Designing a nanobody against a DUF4136 domain-containing protein

The target is a DUF4136 domain-containing protein: MKRLFAFASFIFLMLLTSCGGPKAYFDYDQNISFNQFQSFNFYPEMDSGLNQLDEERLKKALTVKLQEEGYTLTEIPDFKINFYTEIFKKQNNNTIGIGVGGGAGAVGGGVSSGVPLGTSKVYMSVTLEFANAIDNELYWQAVVEHKIKENATPEERMLFFTEIVNEALENYPPEE

The starting nanobody, numbered sequentially along its chain, is: EVQLVESGGGLVQAGGSLRLSCVASGIKDPLKTMAWYRQPPGNERDWVATIRGENKAYADSVKGRFTVSRDNAKNTLYLQMNSLEPEDTATYYCWDKKRKIWGQGTLVTVSS

This is the structural model for those sequences.
């Protein structure tokens, strides 16, 4: 009986840890071959809504993951990456309040500090856009929503963007 | 049933070389993006190398020493490991991105 209770308790704890992962939504041009897109770079001077430190974290996470997937960062790429962010709150499955800018800093349009615990959860929505570098035509988009940790350390902020990127690119290219 | 089977691991002295193979069986579509990962004893699984079409990418720790390649006719992924160091000791795993499957791993031990 004690062994059965310990086993059941362990299973219950496992179930609790599965909540709160990032969620991703995708759209893409169904009429193109994704094989043409092998090298990448970022649009210069993106209006991401992130402060410089978090923008560089998201760039780093994207660069690392794309290189791990066999893409190459180049000066004259096949595709260019743009991204922008939005901060919002959820309470009992209702979205209330919309932040502007979405920086992970206290002031940069984000609501990362002072959010009351236990009444609402703060999320960042990150939109990633891949566009053909020749004509700037969007061919793939992901929107990833992820819960913001209050008072995140620099290391926790890096992990946050890494988790967003991993979720976004898990099924990129589509239908491969 | 699709399976990945790694081979070629073993014990080697530092400075030595090994060639790992990963044979994919039960495949009806061409292999596309495949990768090598490794798990050092007591540590997390780390990315080593990826092959995607003709593009090859390597972790910084193995650049210049390891080469990934593929024989599509044999559905086989290779990892040539040169100038091995004790820090390269790990179980090496093959990964197929499309099917999200791992092989069983092959142990590489590099002695000083």
């Amino acid at each position: 009986m004690k062994r059965l209770f310990a086993f059941a308790s362990f299973i219950f704890l496992m179930l609790l840890t599965s909540c709160g992962g990032p969620k991703a939504y995708f759209d893409y041009d169904q009429n193109i071959s994704f094989n043409q897109f092998q090298s990448f770079n970022f649009y210069p001077e993106m209006d991401s809504g992130l402060n410089q430190l978090d923008e560089e974290r998201l760039k780093k996470a994207l660069t690392v993951k794309l290189q791990e997937e066999g893409y190459t960062l180049t000066e004259i790429p096949d595709f260019k990456i743009n991204f922008y962010t939005e901060i919002f709150k959820k309470q009992n499955n209702n979205t209330i309040g919309i932040g502007v800018g979405g920086g992970a800093g206290a002031v940069g349009g984000g609501v990362s500090s002072g959010v009351p615990l236990g009444t609402s959860k703060v999320y960042m929505s990150v939109t990633l856009e891949f566009a053909n570098a020749i004509d700037n035509e969007l061919y793939w988009q992901a929107v990833v929503e992820h819960k913001i940790k209050e008072n995140a350390t620099p290391e926790e902020r890096m992990l946050f963007f890494t988790e967003i990127v991993n979720e976004a690119l898990e099924n990129y290219p589509p239908e491969e | 049933e699709v399976q990945l089977v790694e081979s070629g691991g073993g014990l080697v002295q530092a400075g030595g070389s090994l060639r790992l193979s990963c044979v994919a069986s039960g495949i009806k579509d061409p292999l596309k993006t495949m990768a090598w990962y490794r798990q050092p004893p007591g540590n997390e699984r780390d990315w080593v190398a990826t092959i995607r079409g003709e593009n090859k990418a390597y972790a910084d720790s193995v650049k210049g020493r390891f080469t990934v390649s593929r024989d599509n006719a044999k559905n086989t992924l290779y990892l040539q490991m040169n100038s091995l160091e004790p820090e390269d000791t790990a179980t090496y795993y093959c990964w197929d991105k499309k099917r999200k499957i791992w092989g069983q791993g092959t142990l590489v031990t590099v002695s000083s």

All structures and binding outcomes here are predictions, with no measurement behind them.

The first step substitutes A to N at position 57, in the binder's CDR2, and is predicted to boost binding. Alanine only grazes target Q67 and G70. Asparagine rests against both and hydrogen-bonds to the backbone of Q67 and Y71, so its amide seems well suited to this exposed main chain. That apparently outweighs losses elsewhere, including a hydrogen bond from binder N55 to target Q38. This design becomes the template, the best so far, on which further substitutions are made.

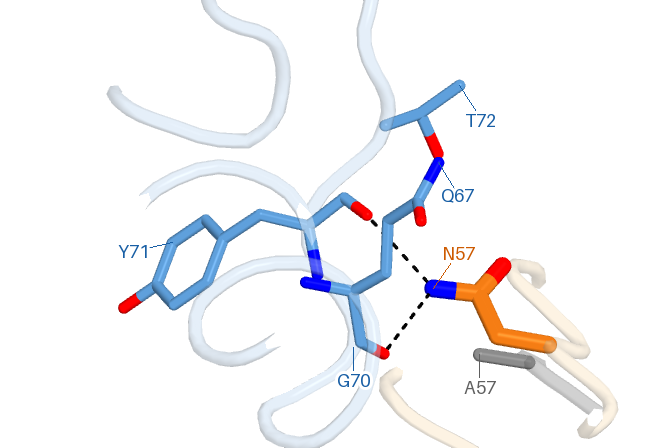
A to N at position 57, with the old side chain gray, the new one orange, and target Q67, G70, Y71 and T72 blue. Here and below, any dashes link polar atoms that lie close in one sampled model; the text goes by what most predictions agree on, which may be fewer bonds.

Step two combines N to T at position 55 in CDR2 with K to S at position 97 in CDR3, for a predicted loss. N55 hydrogen-bonds to target T72 and the G70 backbone, whereas threonine hardly reaches them. K97 forms a salt bridge with target E69 and bonds to the Y172 backbone, while serine offers just a hydrogen bond to E69. Either substitution could be responsible, and neither is kept.

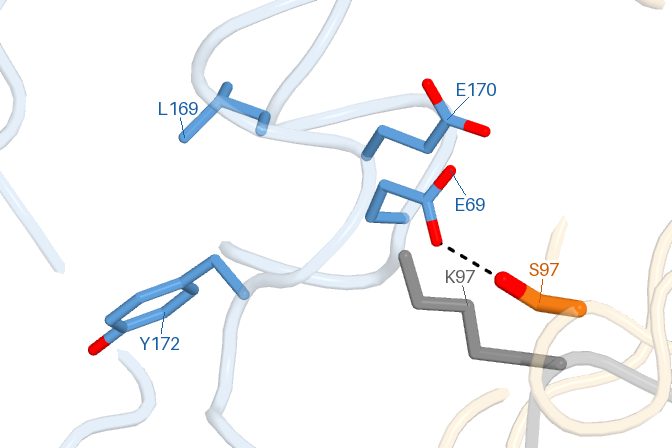
K to S at position 97, with target E69, L169, E170 and Y172.

Step three, R to E at position 52 in CDR2, is predicted to diminish binding sharply. Arginine hydrogen-bonds to target Q38 and Y71, lies against G70 and Y71, and pairs with E176. The variant has no reliable modelled placement, but a negative charge would plausibly be repelled by this acidic surface. The template keeps R52.

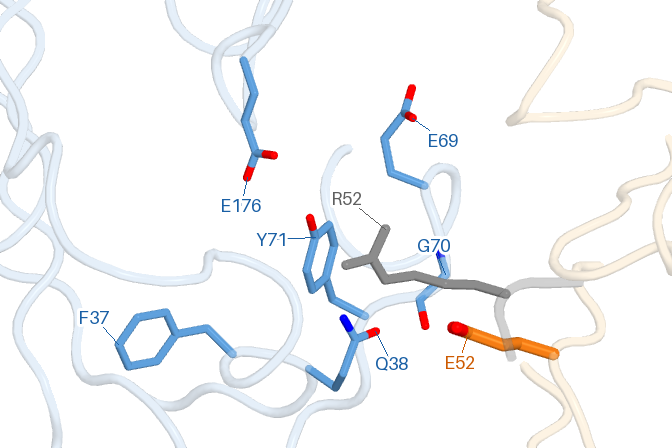
R to E at position 52, with target Q38, E69, G70, Y71 and E176.

In step four, D to E at position 29 in CDR1 leaves predicted binding essentially unchanged. Neither residue makes lasting contact with the target. Binder R52 loses its salt bridge to target E176 and binder K97 its bond to target Y172, at no evident cost. The template stays as it is.

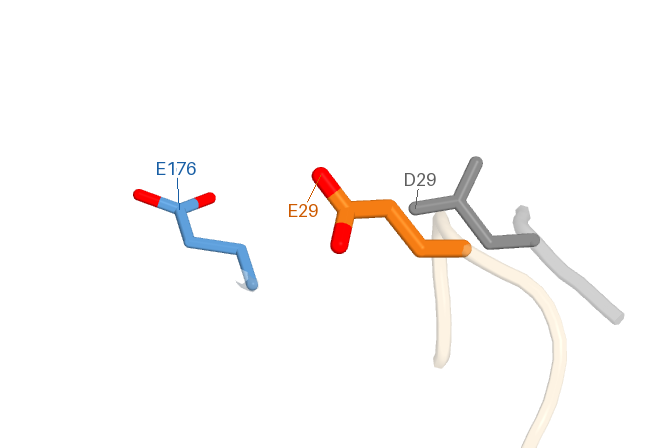
D to E at position 29, with target E176.

Step five makes R to Y at position 52 and N to S at position 55, and the variant is predicted to bind much worse. It cannot be placed on the target with confidence. Tyrosine lacks the charge to pair with target E176, and serine may be too short to span G70 and T72, but their effects cannot be separated. Both are discarded.

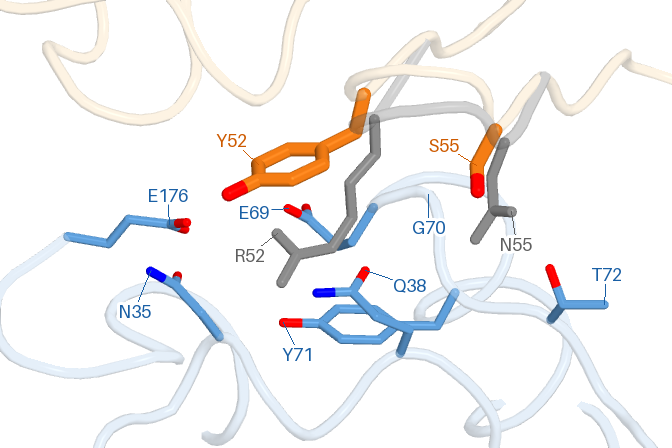
R to Y at position 52 and N to S at position 55, laid onto the template's pose, with target Q38, G70, Y71, T72 and E176.

Step six, N to L at position 55, brings a large predicted loss. Leucine is close to asparagine in size but cannot make its side-chain hydrogen bonds to target G70 and T72. No dependable bound structure emerges, so the need for a polar group here is an inference. N55 stays.

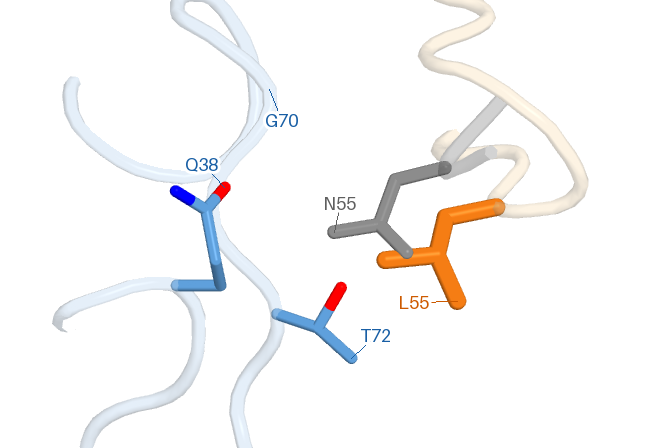
N to L at position 55, with target Q38, G70 and T72.

Step seven tries K to H at position 97, which is predicted to diminish binding. Histidine still touches target E69 and hydrogen-bonds to it, but the salt bridge and the bond to the Y172 backbone disappear. A shorter, mostly neutral side chain seems a poorer partner for this acidic spot, and the template is unchanged.

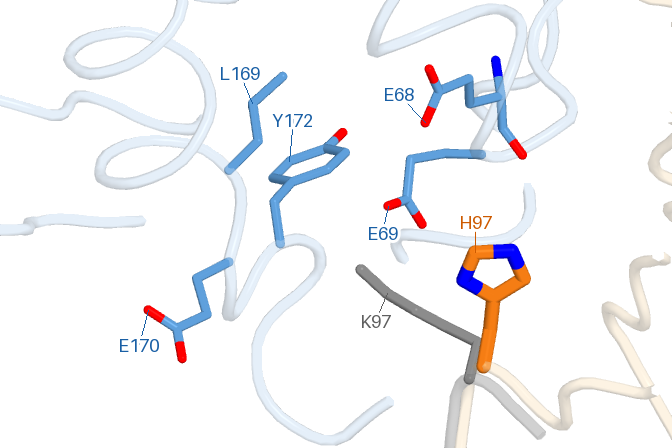
K to H at position 97, with target E68, E69, L169, E170 and Y172.

Step eight pairs T to P at position 50 in CDR2 with R to K at position 52, and the predicted loss is large. T50 sits against target E68 and G70 and hydrogen-bonds to the E68 backbone; the variant's contacts are uncertain. Proline removes the hydroxyl and may distort the strand, while lysine keeps the charge but lacks arginine's broad hydrogen-bonding head. Either may matter, and neither is carried forward.

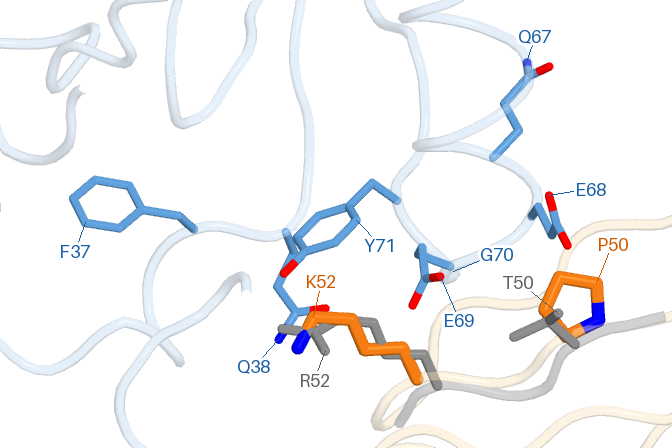
T to P at position 50 and R to K at position 52, with target Q38, E68, E69, G70 and Y71.

With T to Y at position 50, the design in step nine is predicted to bind far worse. No convincing complex is found. Threonine lies close to the backbone of target E68, where a helix is ending, and there is probably too little room for an aromatic ring. T50 remains.

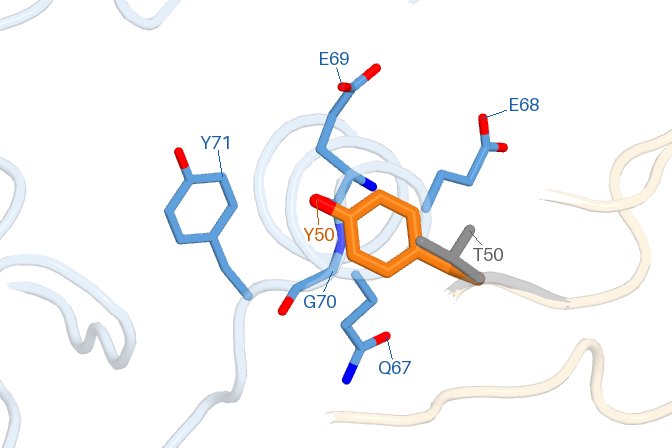
T to Y at position 50, laid onto the template's pose, with target Q67 through Y71.

Step ten, K to L at position 100 in CDR3, is predicted to diminish binding greatly. Lysine hydrogen-bonds to target N171, whereas leucine finds no stable partner. The links from binder R52 to target E176 and from binder K97 to target Y172 also vanish, but step four loses these without penalty. The likelier cause is the removal of a polar, positive group near target E170 and N171. The template retains K100.

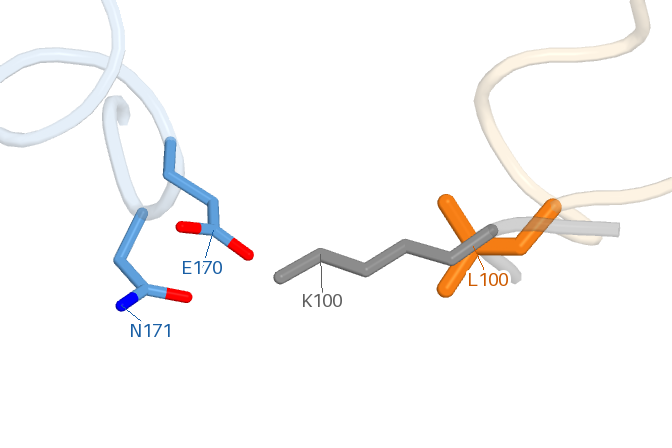
K to L at position 100, with target E170 and N171.

Step eleven joins K to I at position 56 in CDR2 with K to R at position 97, giving a predicted gain. Position 56 has no persistent target contact with either side chain. Arginine preserves the salt bridge to target E69 and the bond to Y172, and adds bonds to the L169 and E170 backbone. Binder K100 also gains a salt bridge to target E170. The contacts point to arginine, although neither substitution is tested alone. Both enter the new template.

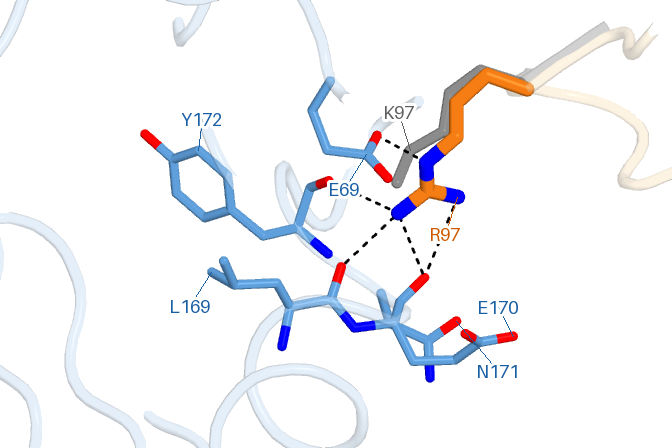
K to R at position 97, with target E69 and L169 through Y172.

In step twelve, T to S at position 50 yields a predicted loss. Serine keeps the hydrogen bond to the target's E68 backbone but gives up packing against E68, E69 and G70, suggesting that threonine's methyl group fills useful space. Binder N57 and K100 also lose contacts, and a new bond from binder Y37 to target E68 does not appear to compensate. Threonine is retained.

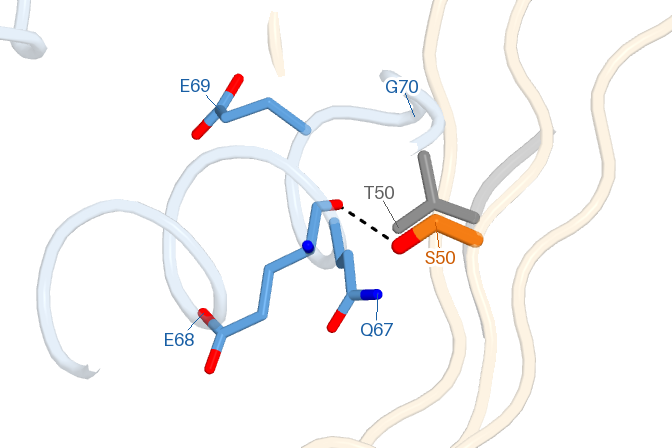
T to S at position 50, with target Q67 through G70.

Step thirteen makes N to H at position 57, and the result is predicted to bind much worse. Its position on the target is unresolved. The bulkier ring probably cannot fit against target G70 while reproducing the amide's bonds to the Q67 and Y71 backbone. The template keeps N57.

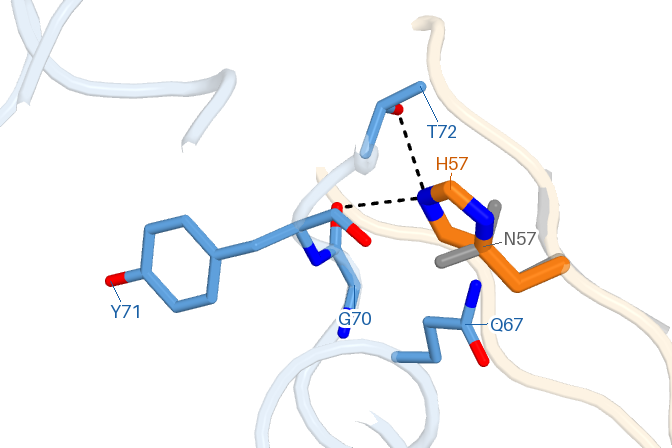
N to H at position 57, with target Q67, G70, Y71 and T72.

Step fourteen combines N to K at position 57 with R to S at position 97, at a large predicted loss. No trustworthy arrangement of the complex results. Both substitutions replace side chains that bond to target backbone, and serine also removes the charge facing target E69. Their shares of the loss are unknown, and both are dropped.

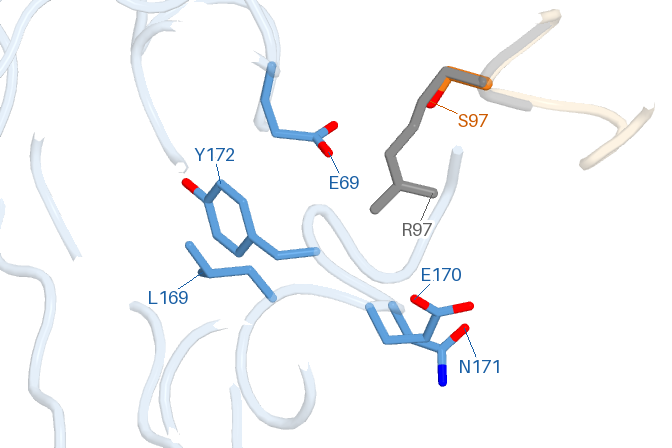
R to S at position 97, laid onto the template's pose, with target E69 and L169 through Y172.

Step fifteen, T to V at position 33 in CDR1, is predicted to boost binding. A methyl replaces a hydroxyl, with little change in shape. Both residues only brush target E69 and E176, so their contacts do not explain the gain. V33 joins the template.

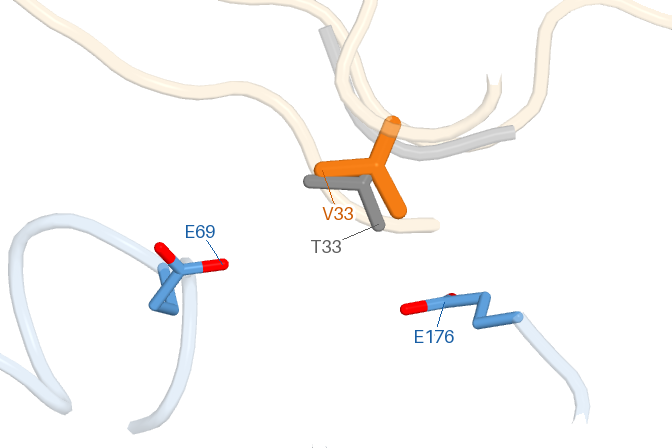
T to V at position 33, with target E69 and E176.

The best design overall carries V33, I56, N57 and R97. Its interface is modelled with confidence, and it is predicted to bind far better than the starting nanobody.

Its sequence is: EVQLVESGGGLVQAGGSLRLSCVASGIKDPLKVMAWYRQPPGNERDWVATIRGENINYADSVKGRFTVSRDNAKNTLYLQMNSLEPEDTATYYCWDRKRKIWGQGTLVTVSS

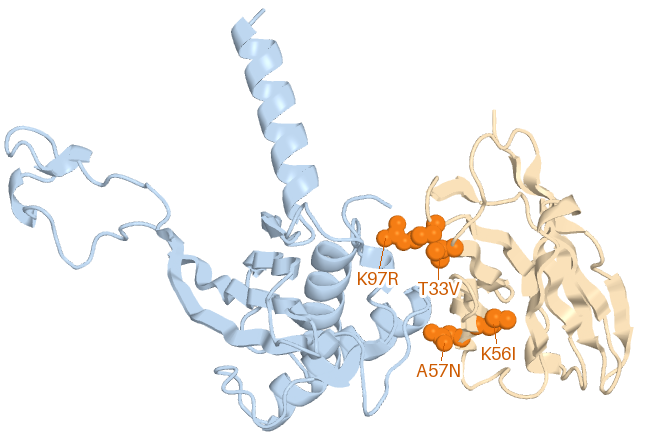
The final complex, with the target pale blue, the binder pale orange and the side chains that differ from the start as orange spheres.

For this target, the predictions favor a binder that hydrogen-bonds to exposed backbone and meets the surrounding glutamates with positive charge. Along target Q67 to T72, they favor compact polar side chains in CDR2: threonine at 50, with both its hydroxyl and its methyl, and asparagine at 55 and 57. The binder's framework W47 adds packing against target Q67 and E68. Long, basic side chains carry the rest, with binder R52 facing target E69 and E176, binder R97 bridging target E69 and the backbone from L169 to Y172, and binder K100 meeting target E170 and N171. Valine is favored at binder position 33, for reasons that remain unclear.

The predictions argue against giving the binder a negative charge at 52, a neutral residue at 97, leucine at 55 or 100, or a ring at 50 or 57. Even trimming threonine to serine at 50 is expected to cost binding.